# Editing an antibody Fv against an MJ0042 family finger-like protein

The target was an MJ0042 family finger-like domain-containing protein from Lactobacillales: MLEKPLKCPNCGTYFFVDEVLNVQEHPKESMPVECPNCHHVYEKRITNGYFMTFEDREHGKYSEEAGE

The starting Fv: VH: EVQLVQSGAEVKKPGSSVKVSCKASGGTLSNYAISWVRQAPGQGLEWMGGIITFPGSTNYAQKFQGRVTITADESTSTAYMELSSLRSEDTAVYYCARLEFGTLTTDIWGQGTLVTVSS VL: NFMLTQPHSVSESPGKTVTISCTRSSGDISKNFVYWYQQRPGSAPTTVIYRDDRRPSGVPDRFSGSIDSSSNSASLTISGLKTEDEADYYCQSYDSSLREYVFGGGTKLTVL

Antibody residues are marked HC (heavy chain) or LC (light chain), and unmarked residues are the target's. Numbering is sequential along each chain. All structures and binding effects here were computed, not measured.

The site combined hydrophobic target residues (Met1, Leu2, Phe16, Val20, Met52, Phe54) with charged ones (Lys4, Asp18, Glu19, Asp56, Arg57, Glu58).

## CDR-H2 and the light-chain loops

The first candidate paired HC Ile52→Lys with LC Arg51→Tyr, and predicted binding was far weaker. HC Ile52 had rested against target Asp18, while LC Arg51 had salt-bridged Asp56 and hydrogen-bonded to Tyr62. No reliable pose emerged to show which edit mattered.

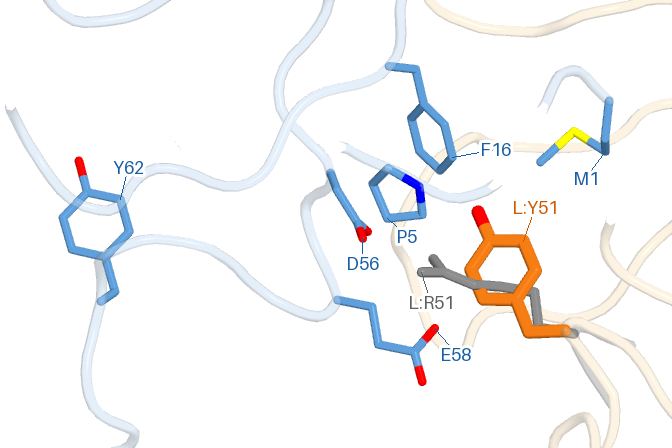
LC Arg51→Tyr near target Asp56, Glu58 and Tyr62, with the old side chain gray, the new one orange and target residues blue. Here and below, any dashes link polar atoms that lie close in one sampled model; a bond that most other predictions lack is treated as absent in the text.

HC Ile52→Asn with LC Phe33→Ile left predicted affinity about level. The asparagine hydrogen-bonded to Asp18, and the isoleucine kept Lys4 but traded Pro5 for packing and a backbone bond with Leu2. These exchanges may have balanced out, and neither edit was kept.

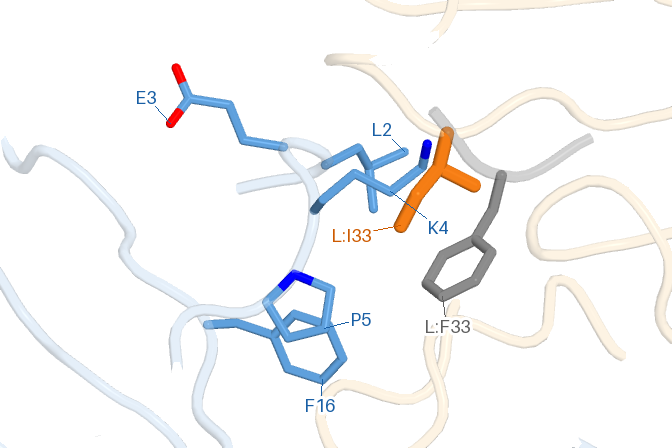
LC Phe33→Ile beside target Leu2, Lys4 and Pro5.

With LC Arg51→Asn and LC Arg99→Gly, predicted affinity fell sharply. The arginines had paired with Asp56 and Glu19, respectively, so lost charge complementarity was a plausible cause, though the new pose was uncertain.

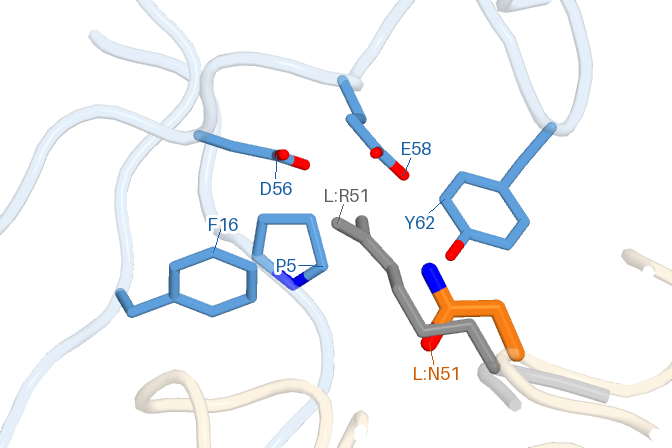
LC Arg51→Asn, overlaid on the earlier pose, near target Asp56 and Tyr62.

LC Arg51→Gln plus LC Arg99→Leu was also expected to hurt badly. These longer replacements were still neutral, unable to form either salt bridge, and again gave no trustworthy pose.

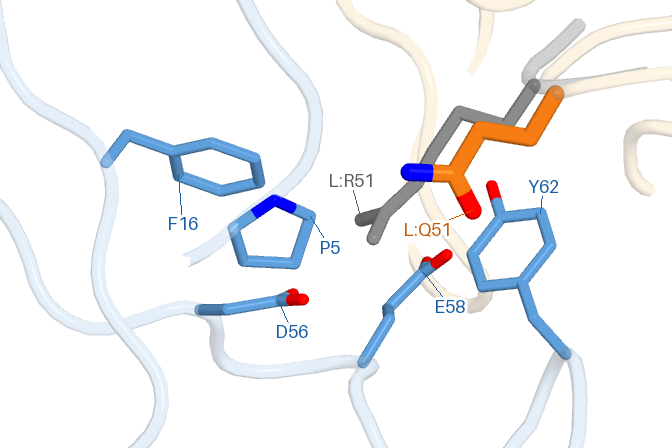
LC Arg51→Gln, overlaid on the earlier pose, near target Asp56 and Glu58.

## CDR-H3 and the surrounding loops

The modelled interface deteriorated with HC Gly102→Asn and LC Tyr94→Arg. The glycine had made backbone bonds to Arg57 and Glu58; asparagine kept the first and added one to Glu55's backbone. The arginine preserved Leu2 packing and also engaged Met1. These contacts did not clearly explain the decline.

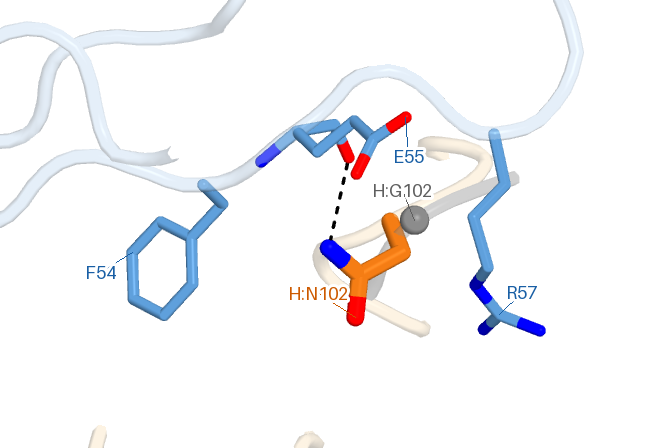
HC Gly102→Asn beside target Phe54, Glu55 and Arg57.

HC Phe101→Ile and LC Lys31→Thr made predicted binding stronger, and this candidate replaced the start as the working design. The isoleucine retained target Phe54 and reached Leu2, whereas LC position 31 only grazed Lys4 before and after. Elsewhere, HC Ser57 gained a hydrogen bond to Asp18 and LC Arg99 lost one to Glu19's backbone. A branched side chain may have fitted the hydrophobic patch better, but neither edit was tested alone.

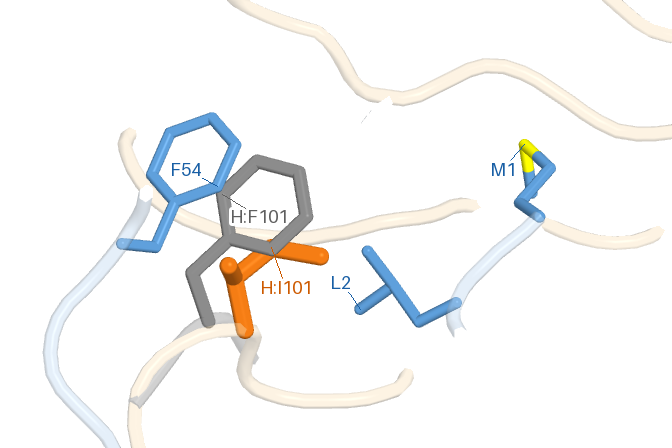
HC Phe101→Ile among target Met1, Leu2 and Phe54.

Next came HC Gly102→Ile with HC Thr105→Tyr, and predicted affinity fell steeply. The glycine had bonded to Arg57's backbone, while the threonine had only brushed Glu58. Branching so near the backbone might have distorted the loop, but there was no dependable pose to check.

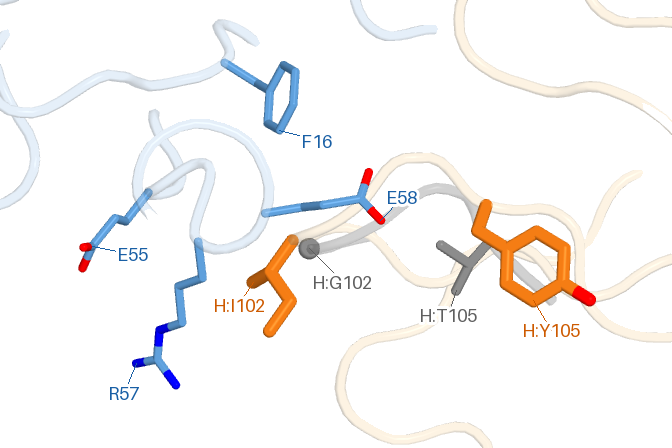
HC Gly102→Ile and HC Thr105→Tyr near target Arg57 and Glu58.

HC Leu104→Ile with HC Thr105→Asn made little difference to predicted binding and was not retained. Isoleucine covered Leu2 and Phe16 just as its isomer had, and asparagine gave up only a marginal Glu58 contact.

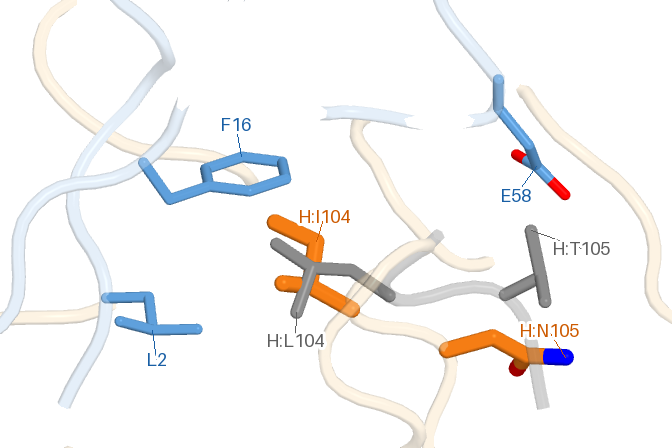
HC Leu104→Ile and HC Thr105→Asn near target Leu2, Phe16 and Glu58.

## Around target Asp18 and Glu19

Combining HC Ser57→Lys with LC Arg99→Phe weakened predicted binding. The lysine salt-bridged Asp18 and bonded to Glu19's backbone but lost the serine's Val20 packing. The phenylalanine found no stable partner, forfeiting the Glu19 salt bridge and Leu21 contact. The new ion pair apparently did not cover those losses.

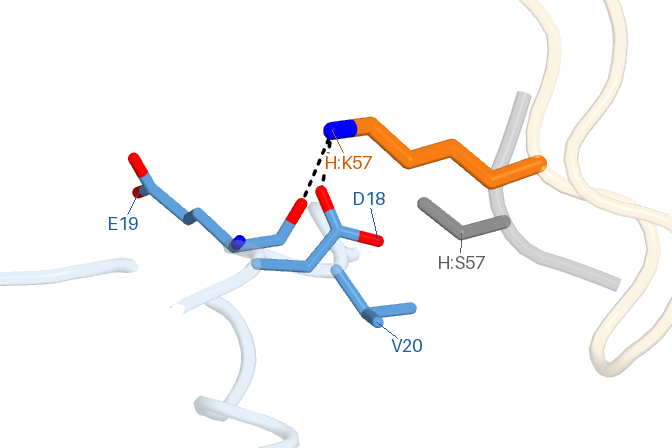
HC Ser57→Lys beside target Asp18, Glu19 and Val20.

## CDR-H3 along target Phe54 to Glu58

The reversion HC Ile101→Phe, together with HC Gly102→Pro, was expected to hurt. The phenylalanine touched Leu2 but no longer target Phe54. Proline has no backbone NH to donate, which may explain why the bond to Arg57 disappeared.

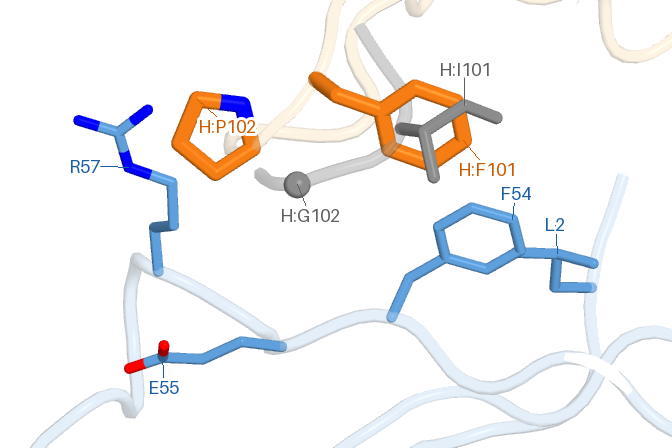
HC Ile101→Phe and HC Gly102→Pro near target Leu2, Phe54 and Arg57.

With HC Gly102→His and LC Phe33→Tyr, predicted affinity rose, and both edits joined the working design. Histidine kept the Arg57 backbone bond, added one to Glu55's backbone, and lay against target Phe54 and Arg57. The tyrosine simply preserved packing on Lys4 and Pro5. Asparagine at HC position 102 had made similar bonds without reaching target Phe54, hinting that the ring mattered, although the accompanying edits differed.

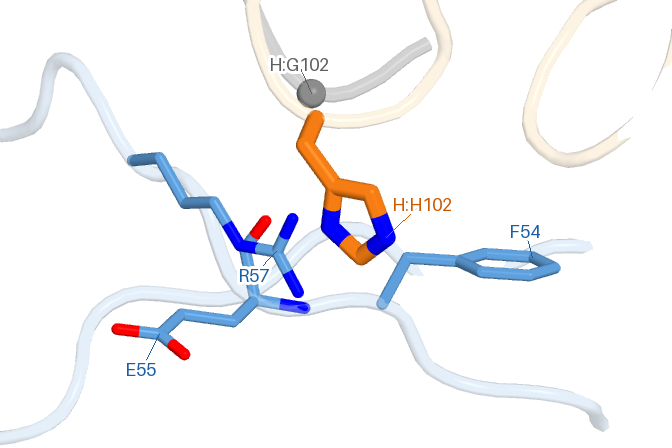
HC Gly102→His beside target Phe54, Glu55 and Arg57.

HC Ile101→Leu plus HC Thr105→Pro made the modelled interface deteriorate severely. Leucine might have disturbed the fit against target Phe54, or proline might have bent CDR-H3; the pose was too uncertain to tell.

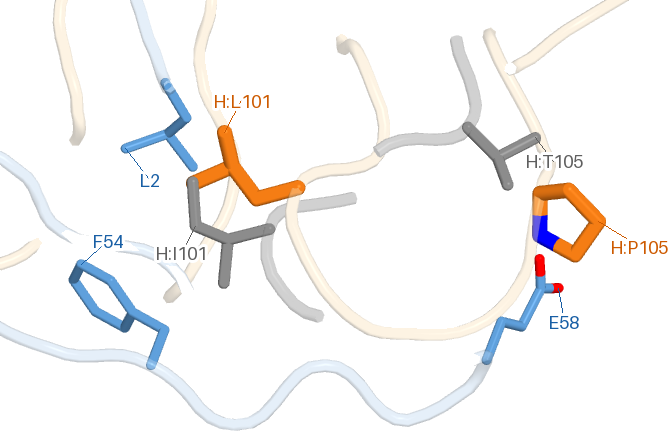
HC Ile101→Leu and HC Thr105→Pro, overlaid on the earlier pose, near target Leu2, Phe54 and Glu58.

Predicted binding was stronger with HC Thr105→Leu and LC Tyr35→Phe, so both were carried forward. Neither new side chain held a steady target contact. Elsewhere, LC Ser96 gained a hydrogen bond to Glu3 and LC Tyr101 lost one to Met1's backbone. The contacts left the gain unexplained, though better packing within the Fv was one possibility.

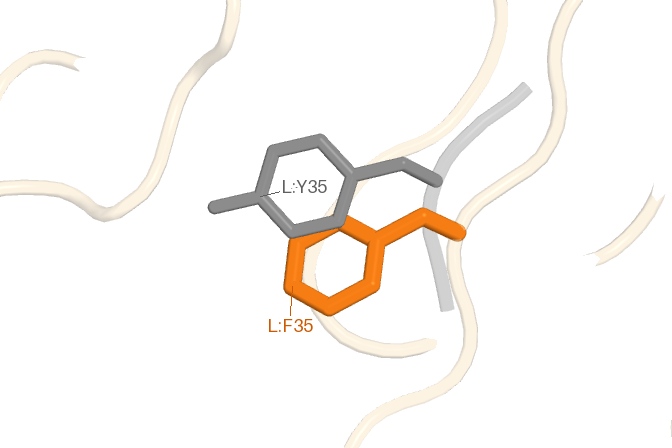
LC Tyr35→Phe, with no target residue close enough to draw.

## The target's N-terminus and acidic patches

HC Ser35→Leu with LC Arg51→Tyr lowered predicted affinity. Leucine turned a glancing Met1 contact into packing, while tyrosine replaced the Asp56 salt bridge with a hydrogen bond and lay against Asp56 and Glu58. This acidic loop probably preferred a positive partner, consistent with every LC Arg51 replacement, though none was made alone.

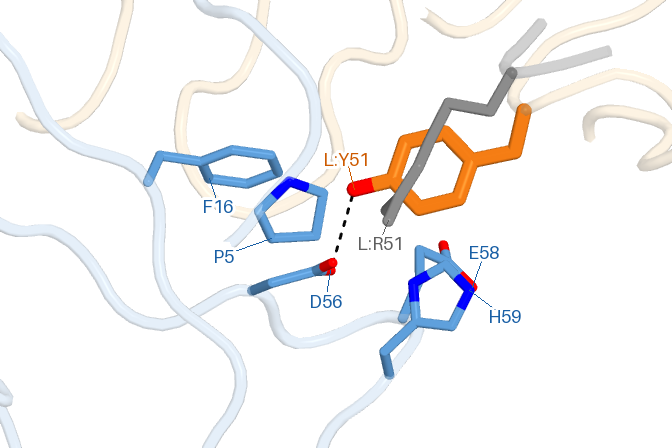
LC Arg51→Tyr near target Asp56, Glu58 and His59.

After HC Ile52→Phe and HC Ser57→Glu, predicted binding was essentially unchanged, and the working design stood. Phenylalanine kept the Met1 and Asp18 contacts. Glutamate still touched Val20 but replaced a hydrogen bond to Asp18 with a nearby like charge, perhaps offset by LC Arg99 regaining contacts with Leu21 and Glu19's backbone.

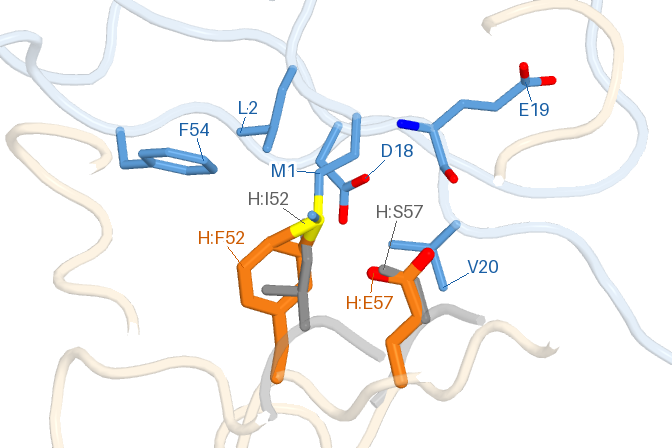
HC Ile52→Phe and HC Ser57→Glu near target Met1, Asp18 and Val20.

HC Ile101→Val with LC Tyr50→Gly gave weaker predicted binding. Valine still reached target Phe54, whereas glycine lost the framework tyrosine's hydrogen bond and packing with Glu58, making that edit the likelier cause.

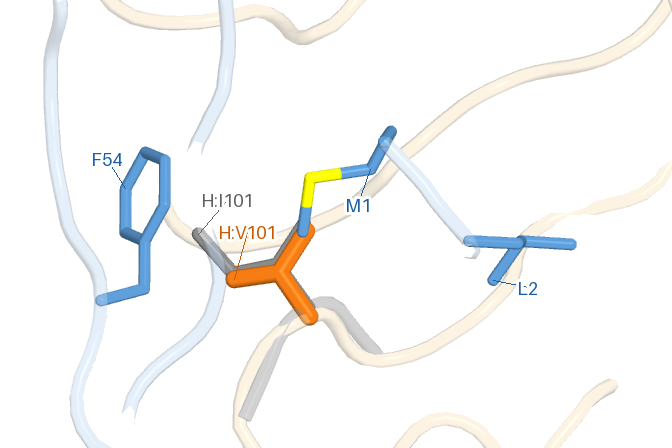
HC Ile101→Val among target Met1, Leu2 and Phe54.

## The whole interface

The best design carried HC Phe101→Ile, HC Gly102→His, HC Thr105→Leu, LC Lys31→Thr, LC Phe33→Tyr and LC Tyr35→Phe. Its interface was modelled confidently, and its predicted binding was far stronger than the start's.

Its sequence: VH: EVQLVQSGAEVKKPGSSVKVSCKASGGTLSNYAISWVRQAPGQGLEWMGGIITFPGSTNYAQKFQGRVTITADESTSTAYMELSSLRSEDTAVYYCARLEIHTLLTDIWGQGTLVTVSS VL: NFMLTQPHSVSESPGKTVTISCTRSSGDISTNYVFWYQQRPGSAPTTVIYRDDRRPSGVPDRFSGSIDSSSNSASLTISGLKTEDEADYYCQSYDSSLREYVFGGGTKLTVL

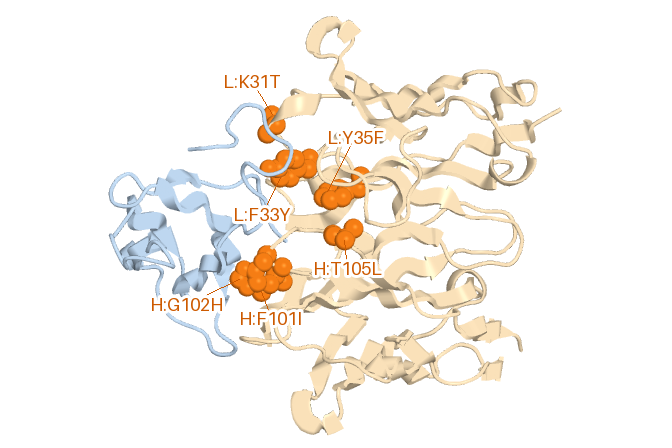
The final complex, with the target pale blue, the binder pale orange and changed side chains as orange spheres.

The predictions favored a CDR-H3 that covered the target's hydrophobic patch while bonding to its backbone: HC Ile101 on target Phe54, leucine or isoleucine at HC position 104 on Leu2 and Phe16, and HC His102 along Glu55 and Arg57. Around it, they favored complementary partners, namely LC Arg51 for Asp56, LC Arg99 for Glu19 and LC Tyr50 for Glu58. HC position 52 appeared to tolerate asparagine or phenylalanine.

They disfavored neutralizing those arginines, stripping away LC Tyr50's side chain, and placing proline at HC position 102 or 105 or isoleucine at HC position 102. Because the edits came in pairs, each single-position preference remained an inference.